# Fitting a minibinder to a DUF86 domain-containing protein

How does a small protein grip a surface that is part oil and part salt? The site on our target, a DUF86 domain-containing protein from Cyanobacteriota, is mostly helical and sets methionine, isoleucine and alanine among arginines and acidic residues. A binder has to cover the nonpolar parts without stranding charged groups away from water or a partner.

The target sequence is MPDPNLTLQLLMQIDEAMQRIHWRFENIQTPEDFTRDRSGLDRLDAIAMMLIALGETIKRLDTHLGNRLSDLYPEIDWTAIKGIRNVLAHNYFSIDPEEVYKICSTDLQALANTLTQLRSQF

The starting binder, 87 residues long, is SYFDMTLEESIEVAEEMAEEADEEDRPIIEKFLEPLRRLAAGDDPDLEAHDEAFDRLIENVSFDIETQGILLIISLKFKEEARRRQQ

Predicted starting complex, target first:
């Protein structure tokens, strides 16, 4: 049985990362909003850092749970989430605004709902 | 931006973390700094020492998620510089 205290700690860290992403994404309506000015570039970098941390923390959570997330919640592409750092940071740390926008606008709500459901079991 | 830091700037950030850390955590952060400092001094990259020190750091020191993000970026920069030197 996984240690429920570590599970809840990792879920709290994931939740904080998600909240920071949400807050920083709030006024971004197109990928170009990230690159239009310094405020957009700062948001892009801050979101990208939190996405990388999110992916790593989810990897630690899944390892702690016995690698069961894909069995329990097959609707989420857990491999893609765990691999976020490779997507975002690979090419000489050149952050792709379109990829960050796609993740934030399309992928995160389902993840947030799933993690809330998982948290309710502890 | 942390993505734009040089290796030397990354070392400065991690040194600040060590300076602010309590006595239990400081040696673990210093162990993470050792491979970074050697790489910056022109030594061949020591990927095994880096990976071991990074794993110990993340597993044994309690950081908030933003600080964990910064450490992840520093680790990625070490690995990118190491790859660059092998080419």
């Amino acid at each position: 049985m996984p240690d429920p205290n570590l599970t809840l700690q990792l879920l709290m860290q994931i939740d904080e990362a998600m909240q920071r992403i949400h807050w920083r994404f709030e006024n971004i309506q197109t990928p170009e909003d990230f690159t239009r000015d310094r405020s957009g570039l700062d948001r892009l970098d801050a979101i990208a850092m939190m996405l990388i941390a999110l992916g790593e923390t989810i990897k630690r959570l899944d390892t702690h749970l016995g690698n069961r997330l894909s069995d329990l919640y097959p609707e989420i592409d857990w491999t893609a989430i765990k691999g976020i750092r490779n997507v975002l940071a690979h090419n000489y740390f050149s952050i792709d605004p379109e990829e960050v926008y796609k993740i934030c606008s399309t992928d995160l709500q389902a993840l947030a709902n799933t993690l809330t459901q998982l948290r309710s079991q502890f | 931006s942390y993505f734009d830091m040089t290796l030397e700037e990354s070392i400065e950030v991690a040194e600040e973390m060590a300076e602010e850390a309590d006595e239990e955590d400081r040696p673990i952060i210093e162990k993470f700094l050792e491979p970074l400092r050697r790489l910056a001094a022109g030594d061949d990259p020591d990927l095994e020492a880096h990976d071991e020190a990074f794993d110990r750091l993340i597993e044994n020191v309690s950081f908030d998620i933003e600080t964990q993000g910064i450490l992840l970026i520093i680790s990625l920069k070490f690995k990118e510089e190491a790859r660059r030197r092998q080419q």

All structures and binding effects here are computed, not measured, and may be mistaken. Mutations are always in the binder, and each design is compared with the baseline, the best design so far.

## 1. F3L and E80F

What happens if we combine F3L, in the binder's opening loop, with E80F in helix 4? The design scores far below the baseline.

Originally, the binder's Phe3 lies against target Asp45, Ala48, Met49, Ile52, Phe93 and Ile95, while its Glu80 rests on target Tyr92 and Phe93. The variant cannot be placed reliably, so its contacts are unknown. Leucine may fill the first site poorly, but either mutation could be responsible.

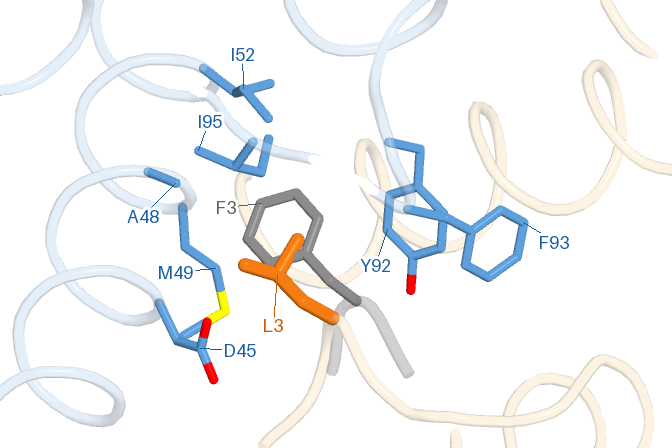
F3L near target Asp45, Met49, Ile52 and Phe93, with the old side chain gray, the new one orange and target residues blue. The close-ups each come from a single predicted structure, whose polar contacts are dashed; the description keeps to bonds found in a majority of the models.

## 2. K77R

Does it matter which positive side chain helix 4 carries, as in K77R? Predicted affinity stays about level, and the baseline stands.

Lysine and arginine both lie against target Phe93. Each has a long hydrocarbon stem and a charged tip, which probably makes them interchangeable here.

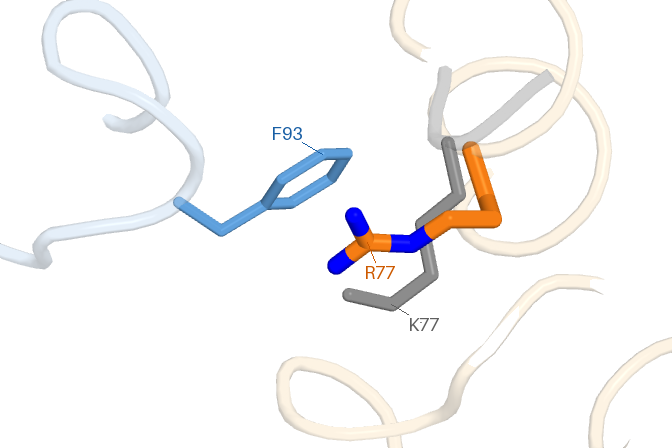
K77R beside target Phe93.

## 3. I73V

What does one carbon count for when I73V shortens a side chain in helix 4? This design scores below the baseline.

Valine still touches target Met49, but the binder's Phe3, Leu76 and Lys77 all lose contact with target Phe93. New hydrogen bonds to target Gln13 and Tyr92 do not compensate. Isoleucine's extra bulk may help seat the helix.

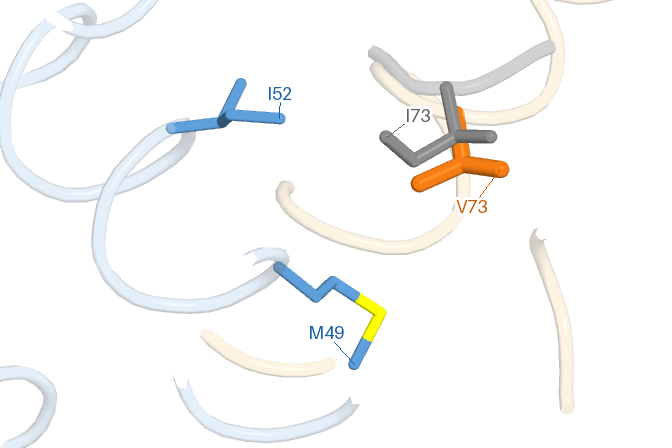
I73V with target Met49 and Ile52.

## 4. Y2E and L72R

Suppose we add two charges, Y2E in the opening loop and L72R in helix 4: how does the binder fare? Predicted affinity falls steeply.

The binder's Tyr2 had covered target Met49, and its Leu72 had met target Ile52, Ala53 and Glu56. No trustworthy binding mode emerges for the variant. Charges near nonpolar surface are plausibly costly, and arginine may be too bulky, but the two effects cannot be separated.

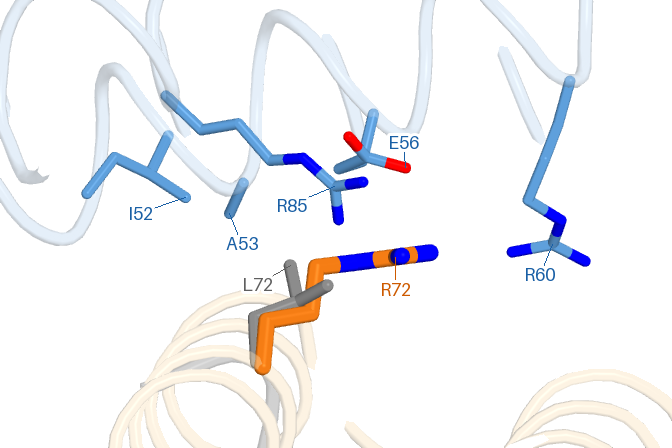
L72R, laid onto the earlier design's pose, near target Ile52, Ala53, Glu56, Arg60 and Arg85.

## 5. L72G

And if L72G removes that side chain entirely? The design scores above the baseline and takes its place.

Where leucine pressed against target Ile52, Ala53 and Glu56, glycine only grazes target Ile52 and Arg85. However, the binder's Phe54 now reaches target Glu56 and Arg85, and the backbone of its Glu59 hydrogen-bonds to target Arg60. Some contacts go, including that of binder Phe3 with target Phe93. Leucine probably stood in the way of helix 3: a residue can touch the target and still obstruct a better fit.

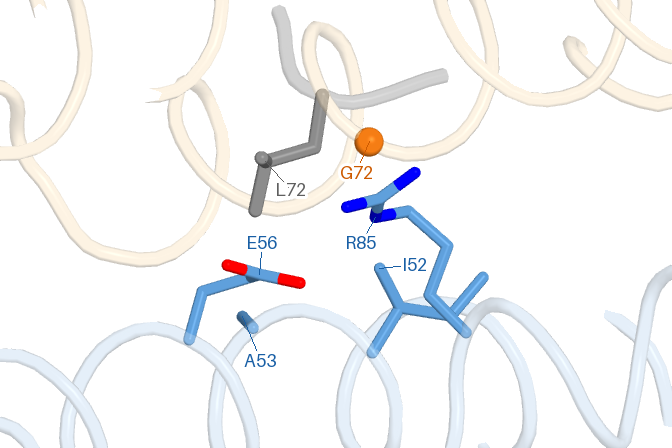
L72G with target Ile52, Ala53, Glu56 and Arg85.

## 6. F63L

Can leucine stand in for phenylalanine with F63L, in the loop between helices 3 and 4? Predicted affinity falls.

Both residues make the same backbone hydrogen bond to target Gln13, so the contacts do not explain the drop. The ring may support the binder's own structure.

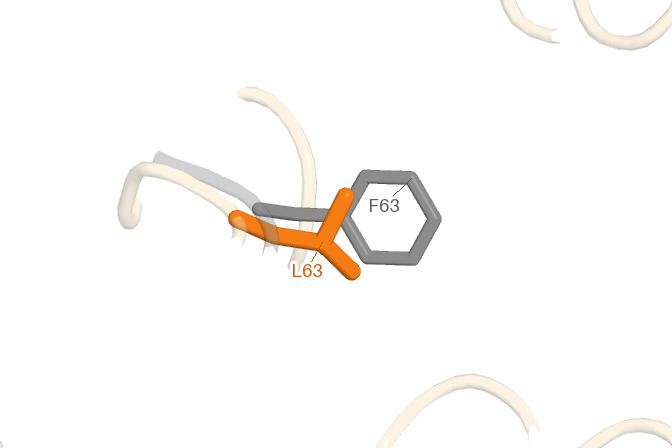
F63L, with no target residue close enough to be drawn.

## 7. E59Q

What comes of E59Q, which turns an acid in helix 3 into an amide? Predicted affinity rises, and the mutation joins L72G in the baseline.

Glutamine keeps glutamate's backbone hydrogen bond to target Arg60 and also settles against target Arg60 and Thr63. The binder's Val61 gains a backbone bond to that arginine, and its Arg83 meets target Tyr92. A neutral side chain sheds water more easily than a charged one, which may allow this closer approach.

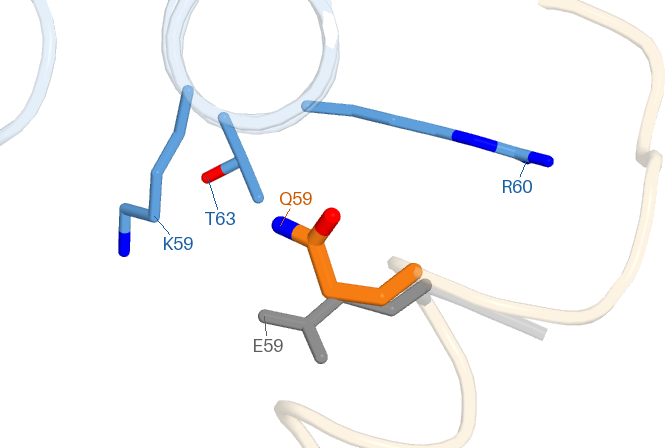
E59Q with target Lys59, Arg60 and Thr63.

## 8. F3Y and S62Q

How do two loop mutations, F3Y and S62Q, work together? They score far below the baseline.

Tyrosine hydrogen-bonds to the target backbone at Asp45 and Met49, but gives up phenylalanine's contacts with target Ala48 and Ile52. The binder's Ser1 also loses its bond to target Asp45. Binder position 62 only skims the target before and after. The hydroxyl may displace the ring, although S62Q could share the blame.

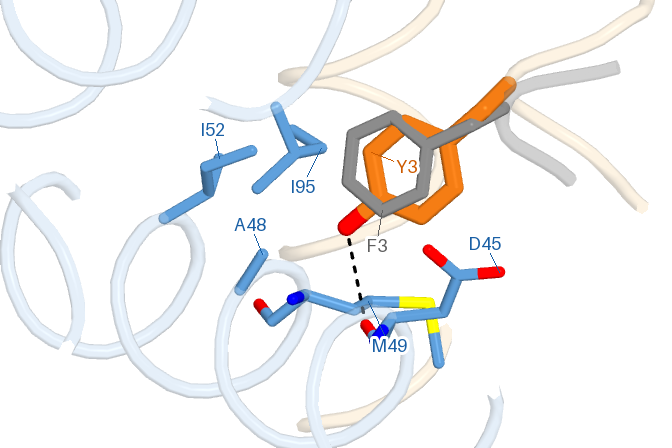
F3Y among target Asp45, Ala48, Met49, Ile52 and Ile95.

## 9. F3H and I58Q

What about a different ring, F3H, together with I58Q in helix 3? Predicted affinity falls a long way.

Histidine touches target Asp45, Ser94 and Ile95, leaving Ala48, Met49 and Ile52 behind, as might be expected of a smaller, more polar ring. Binder Gln58 keeps the backbone bond to target Arg60 and leans on that residue, but binder Gln59 and Val61 lose their bonds to it. Both regions change, so neither mutation can be singled out.

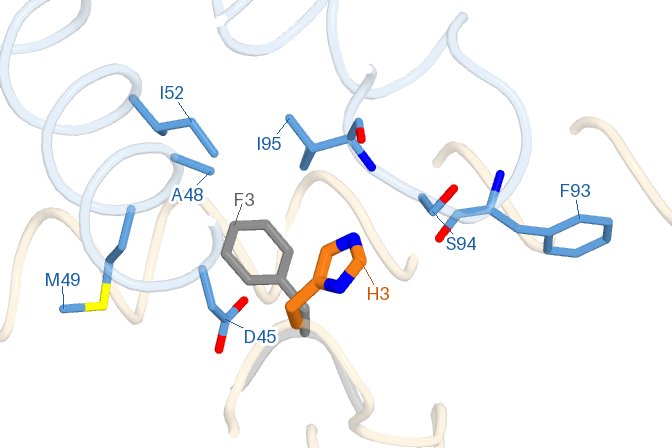
F3H near target Asp45, Met49, Ile52, Ser94 and Ile95.

## 10. F3Y and N60R

Where does F3Y lead when paired with N60R in helix 3? The result scores far below the baseline.

The binder's Asn60 had only brushed target Arg60, and an arginine there could bring like charges together. With the variant's placement uncertain, that remains a guess. Every design replacing binder Phe3 has done badly, which suggests that it anchors the loop, though each carried a second mutation.

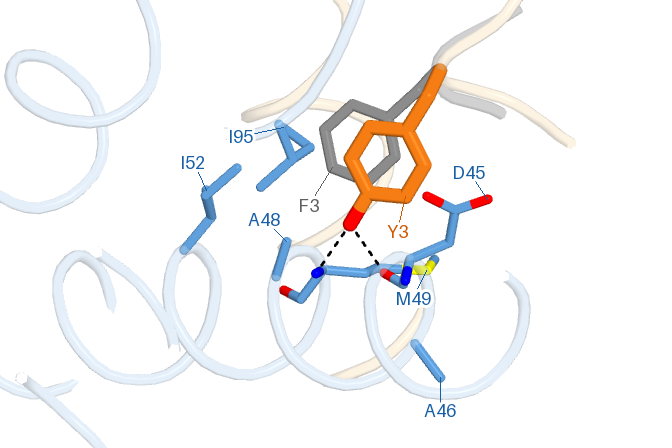
F3Y with target Asp45, Ala48, Met49, Ile52 and Ile95.

## 11. L76E

What does an acid do in the middle of helix 4, with L76E? Predicted affinity falls.

Leucine rests against target Arg85 and Ala89. Glutamate forms a salt bridge with that arginine and touches target Ala89 and Phe93, while binder Arg83 leaves target Tyr92. The salt bridge apparently fails to repay the cost of bringing a charge into partly nonpolar surroundings.

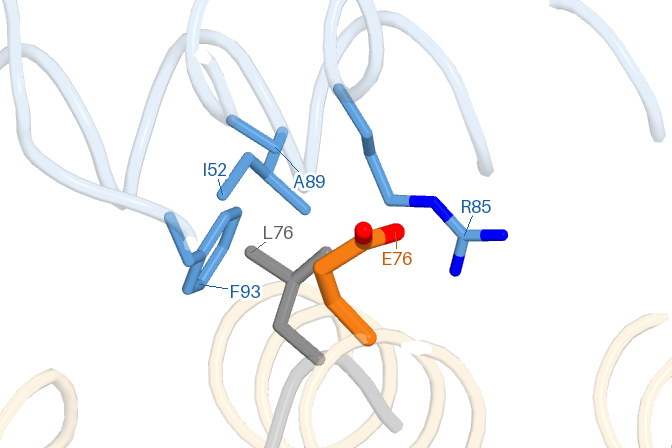
L76E with target Ile52, Arg85, Ala89 and Phe93.

## 12. I58Y and E80A

What if I58Y enlarges a residue in helix 3 while E80A shrinks one in helix 4? The pair scores below the baseline.

Tyrosine retains the backbone bond to target Arg60 and adds contact with target Glu56. Alanine touches target Tyr92, whereas glutamate touched Phe93. The binder's Asp55 also comes close to target Glu56, and repulsion between these acids might contribute. Neither mutation is tested alone.

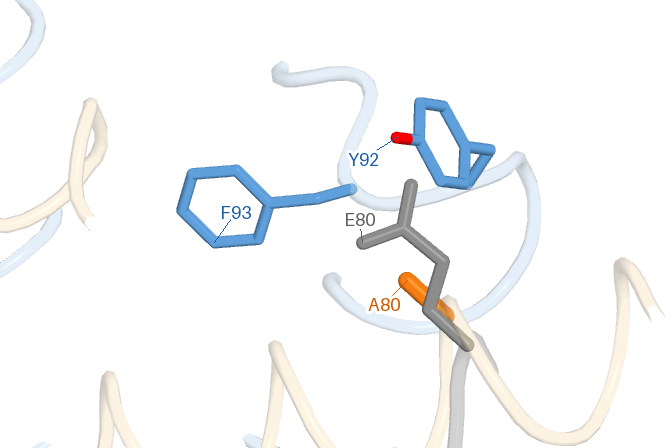
E80A beside target Tyr92 and Phe93.

## 13. F54T

How does helix 3 respond to the small polar side chain of F54T? Predicted affinity falls sharply.

Phenylalanine spans target Glu56 and Arg85, while threonine hardly reaches even the arginine. A broad ring can lie along the stems of charged residues and interact favorably with arginine's flat tip. This mutation comes alone, so it is good evidence that the ring matters.

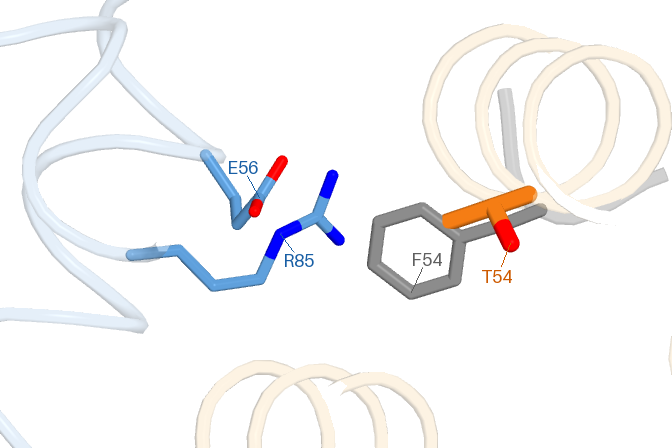
F54T with target Glu56 and Arg85.

## 14. F63I

Does F63I, with its branch closer to the backbone, suit the loop before helix 4? It scores below the baseline.

The backbone hydrogen bond to target Gln13 survives, and again the contacts offer no explanation. Leucine and isoleucine both fall short, hinting that this position needs phenylalanine's size or shape as well as its oiliness.

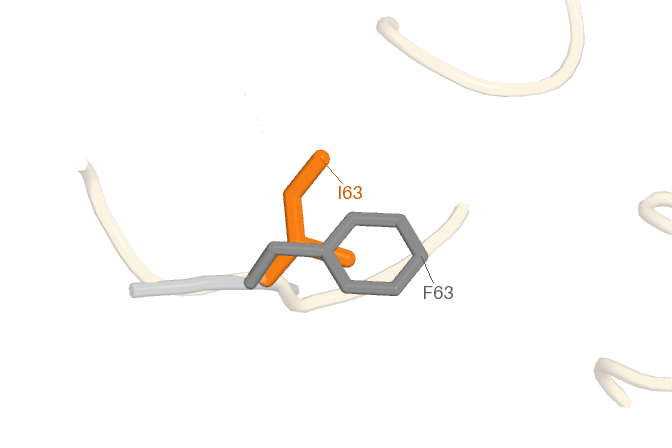
F63I, which has no target residue near enough to show.

## 15. Q59D

What does a short acid bring to helix 3 with Q59D? Predicted affinity falls.

Aspartate preserves the backbone bond to target Arg60 but loses glutamine's snug contact with target Arg60 and Thr63. Both acids now rank below glutamine here, despite the neighboring arginine. The position seems to favor length combined with a neutral tip.

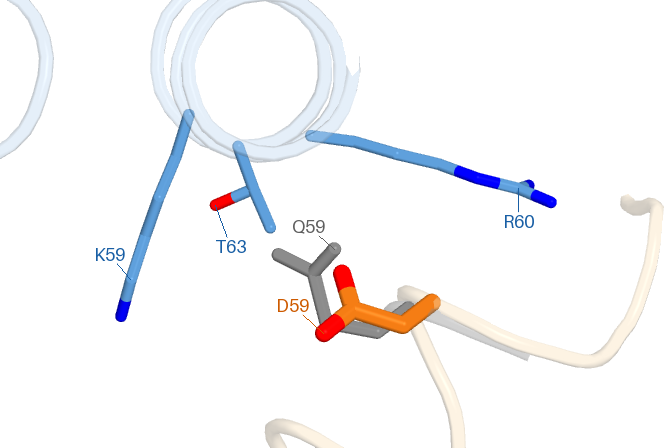
Q59D with target Lys59, Arg60 and Thr63.

## 16. F54Y

What changes when F54Y adds a hydroxyl to the ring in helix 3? The design scores about even with the baseline, which we keep.

Tyrosine covers target Glu56 and Arg85 as phenylalanine does and adds a hydrogen bond to the glutamate, while binder Arg83 slips off target Tyr92. The new bond may merely replace one to water. Taken with F54T, this suggests that the ring does the work.

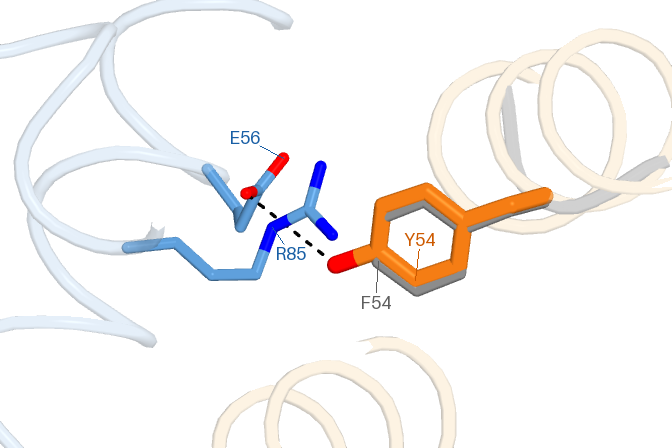
F54Y with target Glu56 and Arg85.

## 17. Q59P and S75F

How do Q59P in helix 3 and S75F in helix 4 fare as a pair? They score far below the baseline.

Phenylalanine makes fuller contact with target Arg85 than serine did. Proline, however, scarcely meets target Arg60 and leaves target Thr63, and the backbone bonds from binder positions 58 and 59 to Arg60 disappear. Proline may distort the end of the helix, though the bulky new ring could also interfere.

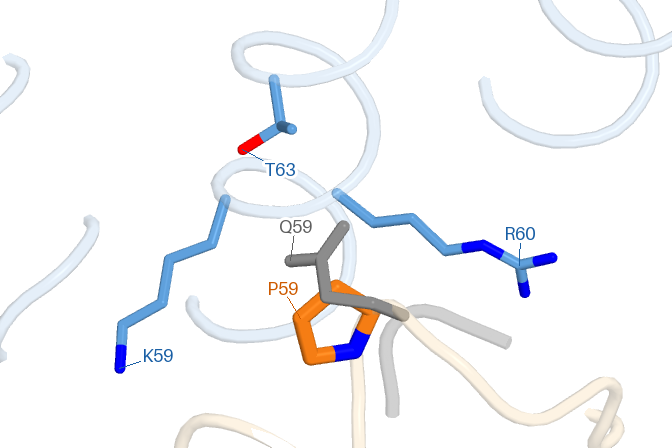
Q59P with target Lys59, Arg60 and Thr63.

## 18. I65V and E66A

What follows from trimming two neighbors in helix 4, I65V and E66A? Predicted affinity falls heavily.

Valine keeps isoleucine's contacts with target Glu16, Ala17 and Met50, but no longer reaches Gln13 or Ala53. Glutamate had touched target Met49 and formed a salt bridge with Arg20, a pairing that comes and goes between models. Alanine only skirts both. Together the mutations probably leave this area underfilled, in shares we cannot assign.

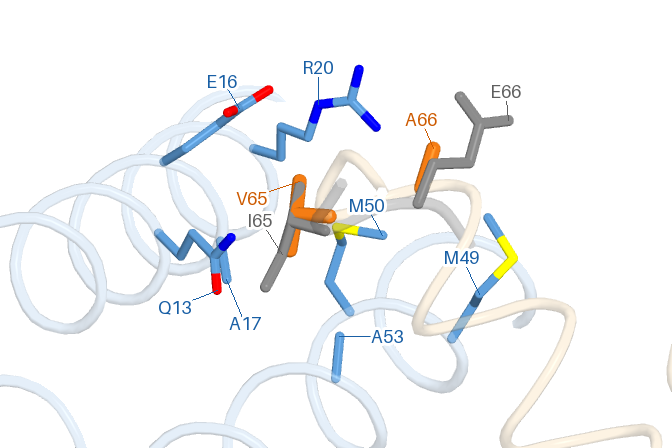
I65V and E66A near target Gln13, Glu16, Ala17, Arg20, Met49, Met50 and Ala53.

## 19. Q68I and L76M

What happens with Q68I and L76M, both in helix 4? The design scores above the baseline, and both mutations are kept.

Isoleucine holds glutamine's contact with target Ala53 and adds Glu56. Methionine maintains leucine's contacts with target Arg85 and Ala89 and extends to Ile52, although binder Arg83 parts from target Tyr92. Wider nonpolar coverage is a plausible reason for the gain, but the credit belongs to the pair.

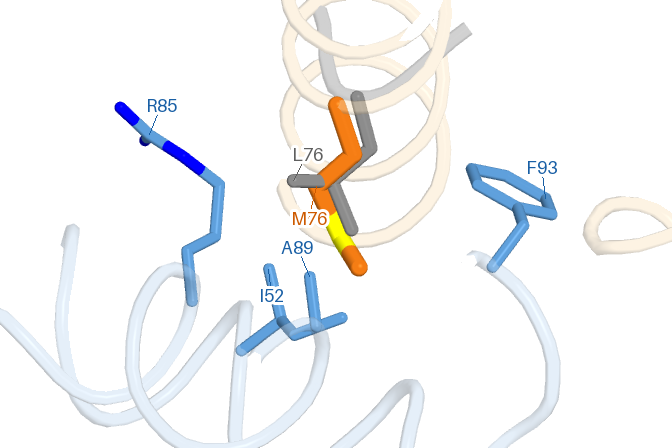
L76M with target Ile52, Arg85, Ala89 and Phe93.

## What this target asks of a binder

The best design carries E59Q, Q68I, L72G and L76M. It scores far above the start, and its interface is predicted with confidence.

Its sequence is SYFDMTLEESIEVAEEMAEEADEEDRPIIEKFLEPLRRLAAGDDPDLEAHDEAFDRLIQNVSFDIETIGILGIISMKFKEEARRRQQ

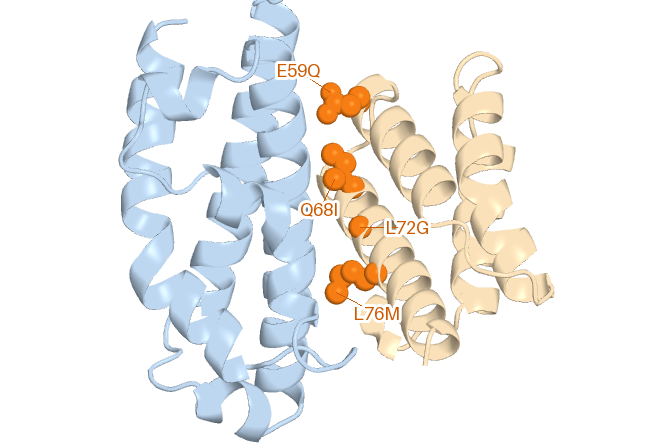
The final complex, with the target pale blue, the binder pale orange and the side chains that differ from the start as orange spheres.

The predictions favor well-fitted nonpolar side chains, even beside charged target residues. Binder position 54 needs an aromatic ring, phenylalanine or tyrosine, across target Glu56 and Arg85. Glycine at 72 appears to give that ring room, and isoleucine beats valine at 73, over target Met49. At 59, neutral glutamine is preferred against target Arg60, which also bonds to the nearby binder backbone. Phenylalanine is favored at 63 for reasons the contacts leave open.

Paired mutations give less certain support for phenylalanine at binder position 3, against target Ala48, Met49, Ile52 and Ile95. The same caution applies to keeping the binder's Ile65 and Glu66, near target Ala17, Met49 and Met50, and to combining its Ile68 with Met76.

The predictions argue against acids at binder positions 59 and 76, shrinking the ring at 54 and, more tentatively, polar rings at 3, proline at 59 and bulk at 72. An added salt bridge or hydrogen bond is not enough by itself: the models favor side chains that fit closely and leave their neighbors room to do the same.